# Designing a minibinder for CheW

The target is the chemotaxis protein CheW from Spirochaetota.

Target sequence: MSEELKRYLTFSIQTETYGIAIEKIREIIRHEKITVLRDSANYLKGVINLRGSIIPIIDMKVKFGLEFQEYNDRTVFIIVELADSSSTQLIGLAVDNVFEVVNVKEDSIQPPPKIGLNKKGEYLHGIIRLQDDMAMLLNIDKILSTEEILTISQELNLNI

Starting binder: MSNYESGEEGERLRKLFEKVDKLFYENYGEDKVGKATQEEMDELRELAFEKFGEVEDVRQIYLEFKAYNIARR

Predicted complex (target, then binder):
């Protein structure tokens, strides 16, 4: 039996390191100009056109309750596919920097600590220790609630 | 420490990245997966194995190289 390993793309939001399972990722691109949507949730920066597909861009700092910061040369959009019982949707996550892909043994993932009412804790699959740091592994399907997904879809339909 | 980025090995990786990026960019919204030859697929797997170890499929190879290239900027 081979050892069960999963690959995670690591990245930063402010000073903290996160990971997303590579199997959830469809594309990784440097940031580009966003078409701003009026009257949308503050974490929904707007949309981009990626090869004919309209992709909503979620600012991960704002989603985590942090202050927005202007994008720069290191800013990356991670395009993920959300698997929902009612729909499948592509979402872009704006993050501060992308690092490497790491191999993770499933049994090395520590359960997330209890983090009161912190929004980050609601999204965590687990935590792993890296050489010099820790990475918080996100469950991408929990970052947006069903209601938030519906709201984004409605806003996209109104703006075509 | 970037011996894999110098000389012939670095050039092979750059050419592989360009080939993989083109294949996936051009086919992402279309089902053209069959355009790559078996030799091209074998070369991609060989180079991906050398760089990243075992990789499950072509899409993971593409994402590994994309992340590597972005992180090295």
């Amino acid at each position: 039996m081979s050892e069960e390993l999963k690959r995670y793309l690591t990245f930063s939001i402010q000073t903290e390191t996160y990971g997303i399972a590579i199997e959830k990722i469809r594309e990784i691109i440097r940031h580009e100009k966003i078409t701003v949507l009026r009257d949308s949730a503050n974490y929904l920066k707007g949309v981009i056109n990626l090869r004919g597909s309209i992709i909503p861009i979620i600012d991960m700092k704002v989603k985590f309750g942090l202050e927005f910061q202007e994008y720069n040369d290191r800013t990356v959009f991670i395009i993920v596919e959300l698997a929902d019982s009612s729909s499948t949707q592509l979402i872009g996550l704006a993050v501060d920097n992308v690092f490497e892909v790491v191999n993770v043994k499933e049994d090395s993932i520590q359960p997330p600590p209890k983090i009161g009412l912190n929004k980050k804790g609601e999204y965590l699959h687990g935590i792993i220790r890296l050489q010099d740091d820790m990475a918080m592994l996100l469950n991408i399907d929990k970052i947006l609630s069903t209601e938030e997904i519906l709201t984004i879809s409605q806003e996209l339909n109104l703006n075509i | 420490m970037s011996n894999y980025e110098s000389g012939e090995e670095g050039e092979r990786l750059r050419k592989l990245f360009e080939k993989v990026d083109k294949l996936f960019y051009e086919n992402y919204g279309e089902d053209k997966v069959g355009k790559a030859t078996q030799e091209e697929m074998d070369e991609l797997r060989e180079l991906a194995f050398e760089k990243f170890g075992e990789v499950e499929d072509v899409r993971q190879i593409y994402l590994e190289f994309k992340a590597y290239n972005i992180a090295r900027r």

All structures and binding effects here are model predictions, not experimental measurements.

## Mutant 1

Problem: What do the binder edits Arg59Met, Leu63Lys and Glu64Met do in helix 3?

Solution: The mutant is predicted to bind worse. In the baseline, Arg59 hydrogen-bonds to the target's Ile25 backbone, Leu63 rests against target Ile22, Ile25 and Ile28, and Glu64 forms a salt bridge with target Arg7. The mutant cannot be placed reliably, and any edit could be responsible.

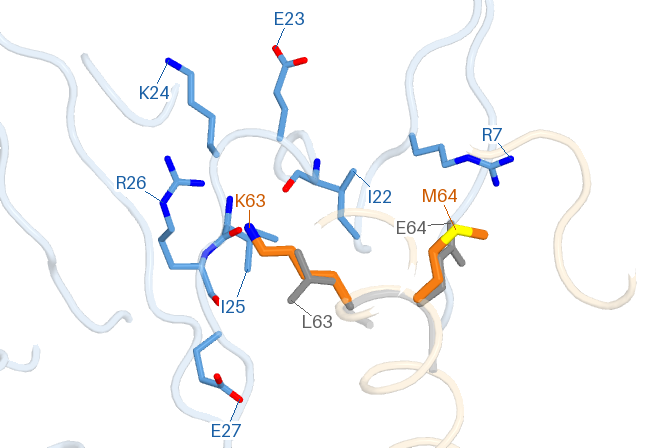
Leu63Lys and Glu64Met overlaid on the baseline pose, with old side chains gray, new ones orange, and target residues including Arg7, Ile22 and Ile25 blue. Here and below, any dashes link polar atoms that lie close in one sampled model; the discussion ignores those that don't recur across predictions.

## Mutant 2

Problem: How do Arg59Gln, Glu64Ala and Ala71Met in helix 3 fare?

Solution: They are predicted to destabilize the complex. No dependable pose emerges, but alanine cannot keep the salt bridge to target Arg7, and methionine may crowd target Phe99, which Ala71 touches.

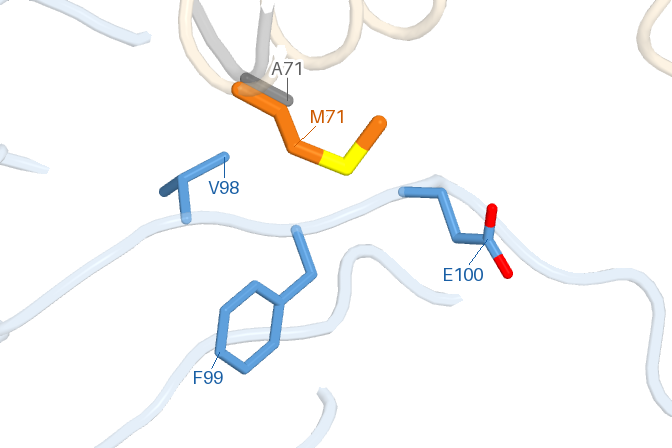
Ala71Met beside target Val98, Phe99 and Glu100.

## Mutant 3

Problem: What follows from Leu63Lys with Ala67Val in helix 3?

Solution: Binding is less likely, by the model, and the pose is uncertain. Lysine may bring charge among the target's isoleucines, while valine adds bulk where Ala67 grazes target Leu9, Ile28, Phe99 and Val101.

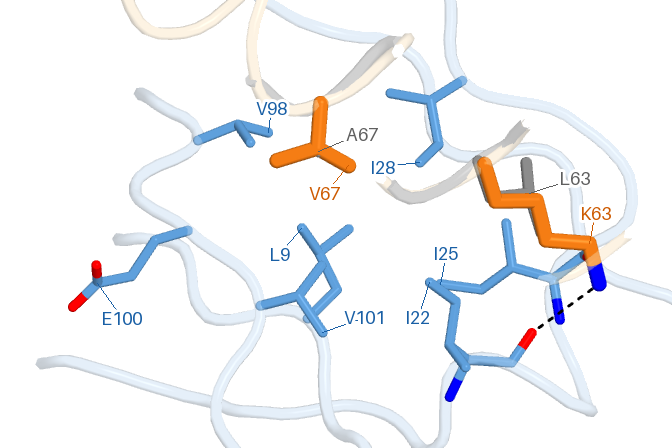
Leu63Lys and Ala67Val near target Leu9, Ile22, Ile25 and Ile28.

## Mutant 4

Problem: Does Gly10Ala in helix 1 matter?

Solution: Predicted binding is about the same, so the baseline stays. Gly10 has no lasting target contact to lose, although the mutant's placement is unreliable.

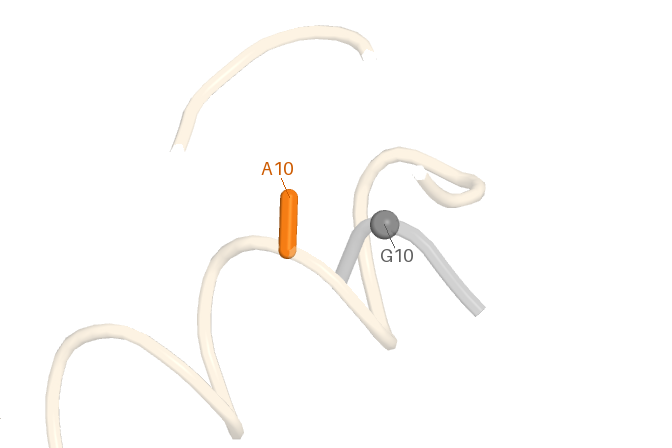
Gly10Ala, with no target residue near enough to draw.

## Mutant 5

Problem: What does Gln60Arg do in helix 3?

Solution: The mutant is predicted to bind better and becomes the baseline. Gln60 only brushes target Arg7 and Ile22, and arginine sits near Arg7's like charge, which hardly explains a gain. A shift in pose may: binder Asn3 and Gly34 gain backbone hydrogen bonds to target Asn103 and Arg30, though binder Glu54 loses its bond to target Arg7.

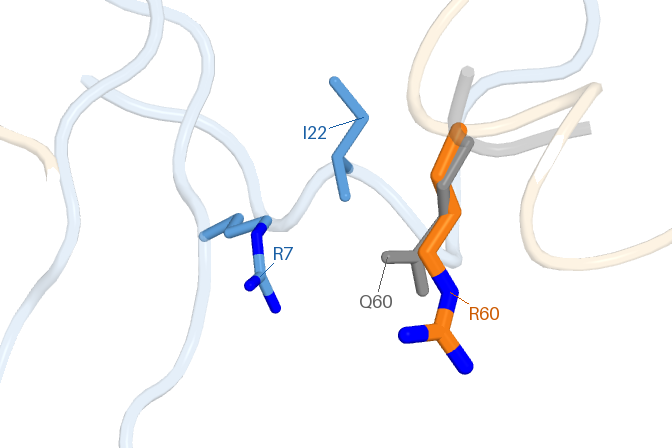
Gln60Arg beside target Arg7 and Ile22.

## Mutant 6

Problem: What comes of Asn3Lys in a loop, Asp21Lys in helix 1 and Ala48Val in helix 2?

Solution: They are predicted to stabilize the complex greatly, and all carry forward. Asn3's contacts with target Val102 and Asn103 disappear, and no new side chain steadily touches CheW. The benefit may be indirect, as binder Arg60 now meets target Ile22 and Glu23, and binder Glu64 recovers its salt bridge.

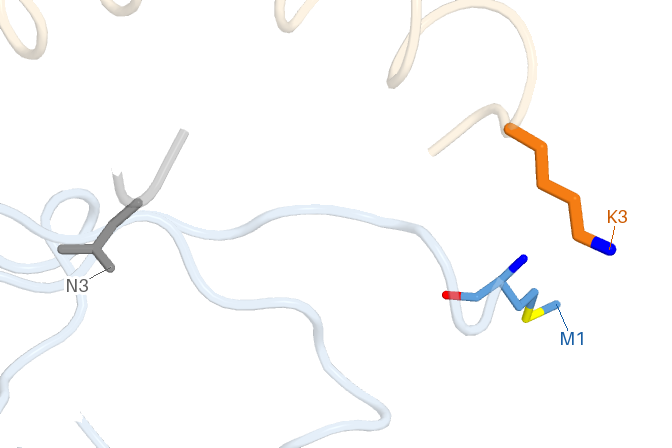
Asn3Lys near target Met1, with the old binder overlaid on the new pose.

## Mutant 7

Problem: How does Glu64Tyr in helix 3 fare?

Solution: The mutant is predicted to bind far worse. Glutamate pairs with target Arg7 and touches Val101. Tyrosine hydrogen-bonds to that arginine and lies against target Ile22 and Val101, but is uncharged. Extra packing apparently cannot replace the salt bridge.

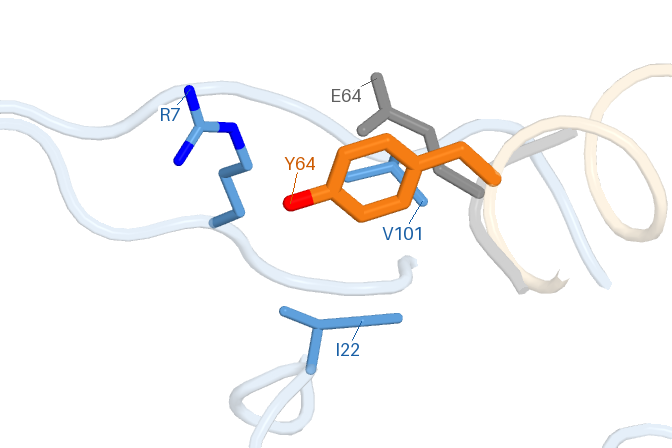
Glu64Tyr with target Arg7, Ile22 and Val101.

## Mutant 8

Problem: What about Arg45Gln in helix 2 with Arg60Thr in helix 3?

Solution: The model makes binding far less likely. Gln45 removes a like charge near target Arg51 but holds no contact, while Thr60 touches target Arg7 and Ile22 instead of Ile22 and Glu23. The binder shifts, and its Arg73 loses hydrogen bonds to target Arg74 and Asn97, which may contribute.

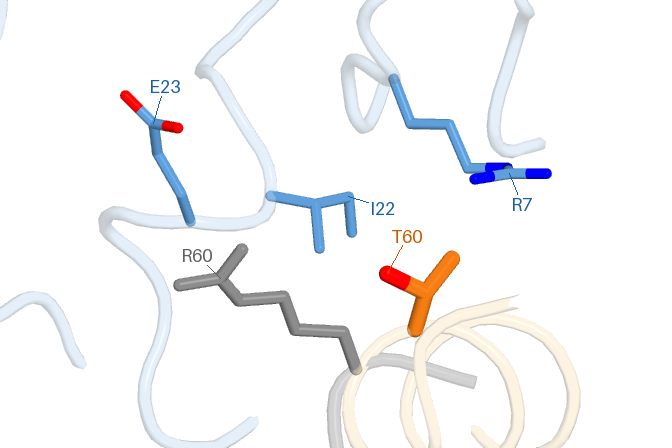
Arg60Thr with target Arg7, Ile22 and Glu23.

## Mutant 9

Problem: What is the effect of Ala67Asn in helix 3?

Solution: It is predicted to destabilize the complex severely, leaving no trustworthy pose. Alanine lightly touches target Leu9, Ile28, Phe99 and Val101, a hydrophobic patch that probably accommodates a larger, polar amide poorly.

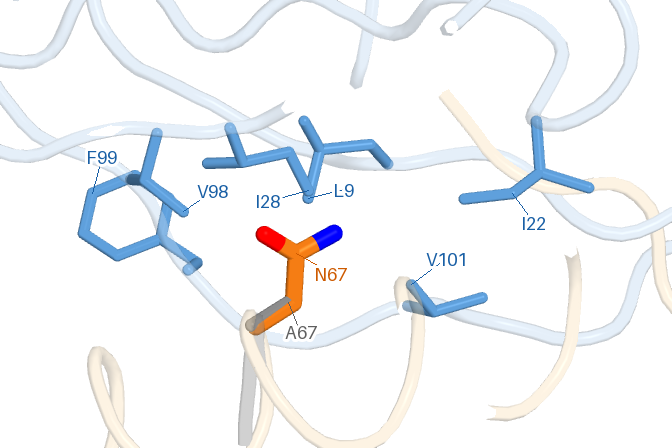
Ala67Asn overlaid on the baseline pose, near target Leu9, Ile28 and Phe99.

## Mutant 10

Problem: How do Asp57Met and Arg60Gln in helix 3 compare with the baseline?

Solution: The mutant is predicted to bind better, and both edits are kept. Position 57 has no steady contact either way, and the restored Gln60 keeps target Ile22 but drops Glu23. Packing elsewhere may explain the gain: binder Leu63 adds target Ile22, and binder Ile70 adds target Ile29 and Val98, although binder Ala71 leaves target Phe99.

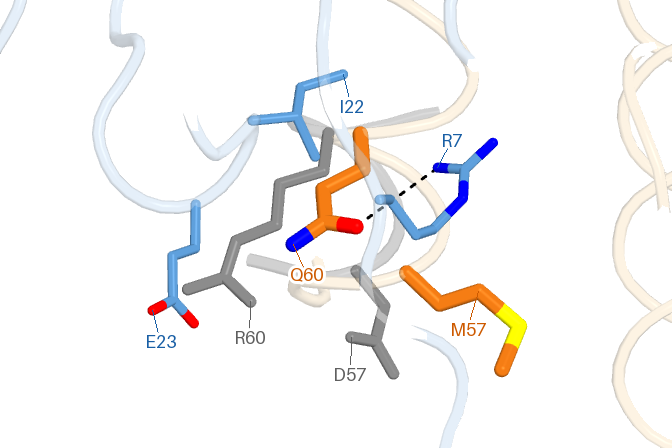
Arg60Gln and Asp57Met with target Arg7, Ile22 and Glu23.

## Mutant 11

Problem: What happens with Lys3Phe in the first loop and Ile70Tyr in helix 3?

Solution: Predicted binding is worse. In this baseline, Lys3 touches target Glu100 and shares a backbone hydrogen bond with target Asn103; phenylalanine does neither. Tyr70 retains target Ile28, Ile29 and Arg30 but loses Val98. Either loss could matter.

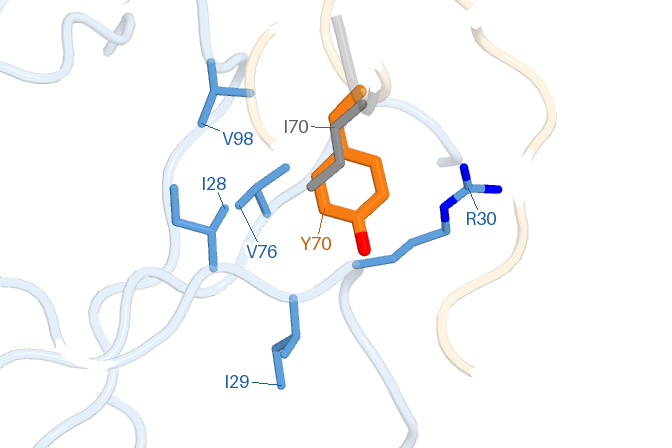
Ile70Tyr among target Ile28, Ile29, Arg30 and Val98.

## Mutant 12

Problem: What do Glu9Tyr in helix 1 and Leu63Ala and Lys66Phe in helix 3 do?

Solution: They are predicted to destabilize the complex. The pose moves, position 9 leaves target Leu5, and Ala63 reaches only Ile28 of the target's isoleucines. Phe66 lies against target Ile28 and Ile29, but lacks lysine's salt bridge to target Glu27 and hydrogen bond to the Ile28 backbone.

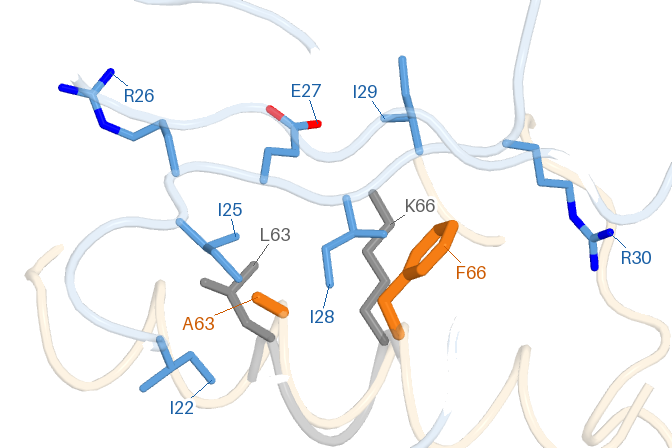
Lys66Phe and Leu63Ala near target Ile22, Glu27, Ile28 and Ile29.

## Mutant 13

Problem: How does Tyr4Arg in the first loop fare?

Solution: Modelled binding is essentially unchanged, and the edit is not kept. Tyrosine only skims target Asn103 and arginine finds no steady partner, so little seems at stake.

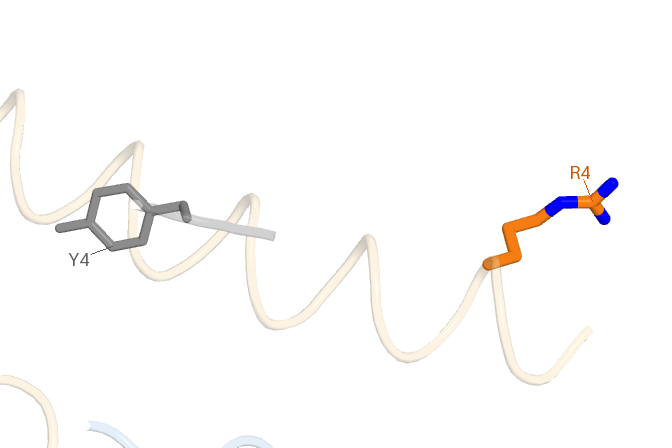
Tyr4Arg, with the old binder overlaid on the new pose and no target residue in drawing range.

## Mutant 14

Problem: What results from Glu64Asn and Ile70Lys in helix 3?

Solution: The mutant is far less likely to bind, by the model, and its pose is unresolved. Asparagine removes the charge that pairs with target Arg7, while lysine presumably suits target Ile28, Ile29, Val98 and the positive Arg30 less well than isoleucine does.

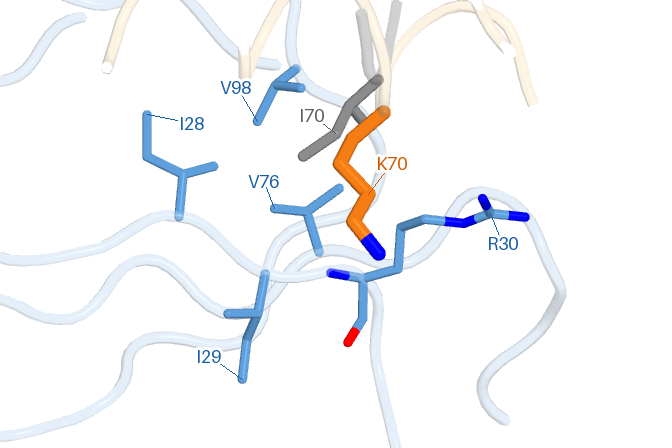
Ile70Lys overlaid on the baseline pose, near target Ile28, Ile29, Arg30 and Val98.

## Mutant 15

Problem: What about Ala36Gly in a loop, with Glu56Gln and Glu64Tyr in helix 3?

Solution: Predicted binding is far worse. Position 36 loses a faint contact with target Arg30, and position 56 still grazes target Glu23. Tyr64 keeps target Val101 but forfeits the salt bridge, a likely cause given mutant 7.

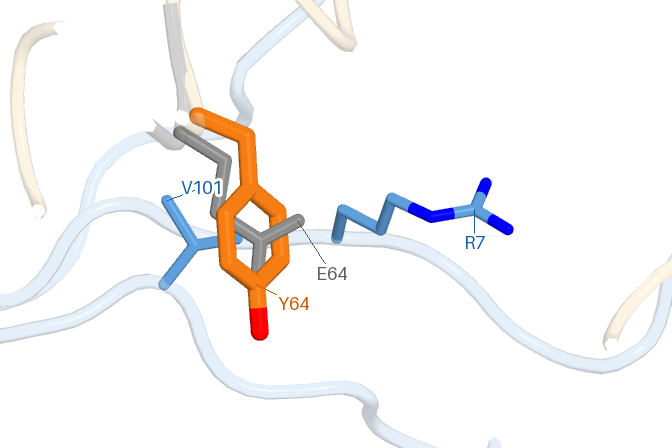
Glu64Tyr beside target Arg7 and Val101.

## Mutant 16

Problem: How do Arg45His in helix 2 and Glu56Gly and Ala67Gly in helix 3 perform?

Solution: They are predicted to destabilize the complex sharply. In the baseline, Arg45 forms a salt bridge with target Glu27, while Glu56 and Ala67 touch CheW lightly. Histidine may lose that bridge and the glycines may loosen the helix, but there is no reliable pose to check.

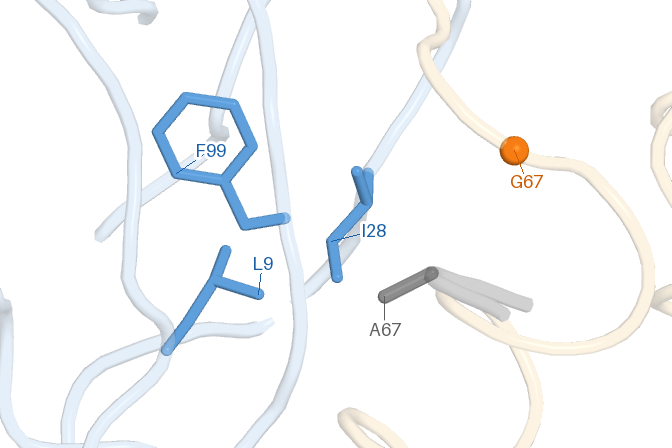
Ala67Gly overlaid on the baseline pose, near target Leu9, Ile28 and Phe99.

## Mutant 17

Problem: What does Ala67Pro do in helix 3?

Solution: Binding becomes far less likely in the model, which settles on no clear pose. Proline lacks the backbone hydrogen that a helix needs, and probably distorts the stretch facing target Leu9, Ile28, Val98 and Phe99.

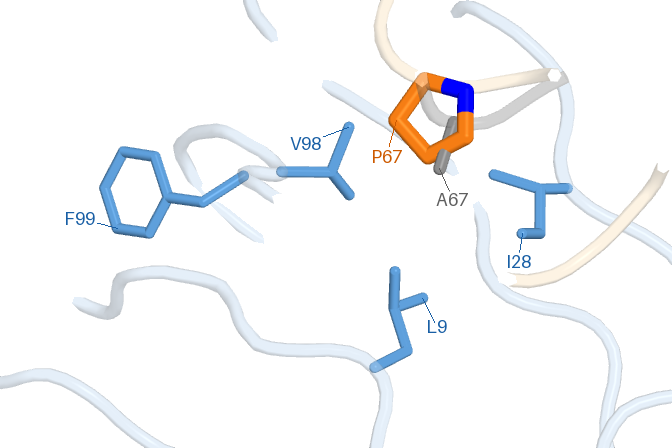
Ala67Pro overlaid on the baseline pose, near target Leu9, Ile28, Val98 and Phe99.

## Mutant 18

Problem: What is the effect of Gly10Ile in helix 1?

Solution: Predicted binding stays about level, and the baseline stands. Isoleucine rests against target Leu5, which glycine scarcely reaches, but this contact appears to add little.

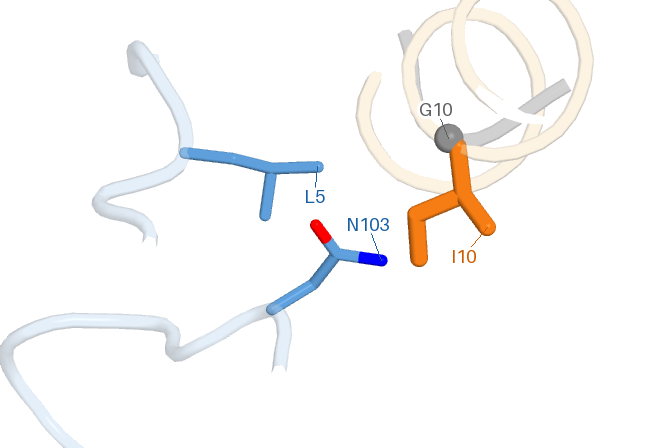
Gly10Ile with target Leu5 and Asn103.

## What CheW wants from a binder

The best design is mutant 10, predicted to bind far better than the start, with a confidently modelled interface. It carries Asn3Lys, Asp21Lys, Ala48Val and Asp57Met, none of them tested alone.

Final binder: MSKYESGEEGERLRKLFEKVKKLFYENYGEDKVGKATQEEMDELRELVFEKFGEVEMVRQIYLEFKAYNIARR

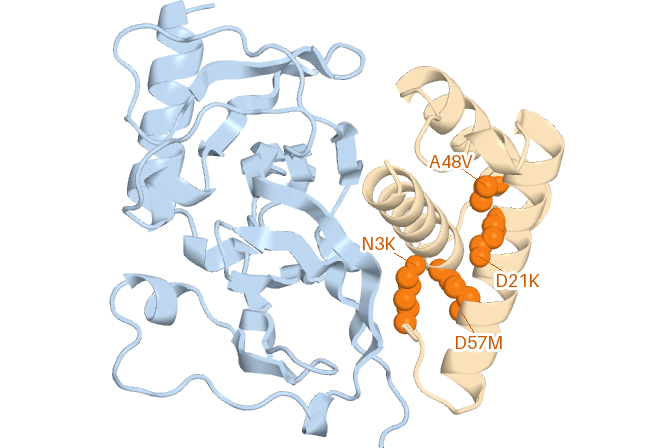
The final complex, with the target pale blue, the binder pale orange and side chains that differ from the start as orange spheres.

The predictions favor an interface carried by binder helix 3. Aliphatic Leu63 covers target Ile22, Ile25 and Ile28, and Ile70 covers target Ile28, Ile29 and Val98, with a small, helix-friendly alanine at binder position 67 between them. Complementary charges flank this patch: binder Glu64 pairs with target Arg7, binder Lys66 and Arg45 with target Glu27, and binder Asp42 with target Arg51. Binder Lys3 and Arg59 add hydrogen bonds to the target backbone.

Single edits support keeping the binder's Glu64 and Ala67 and suggest that positions 4 and 10 are tolerant, while the case for Leu63, Lys66 and Ile70 rests on combined edits. The predictions argue against removing the charge at 64 or 66, placing lysine at 63 or 70, and giving 67 a larger polar or helix-breaking residue.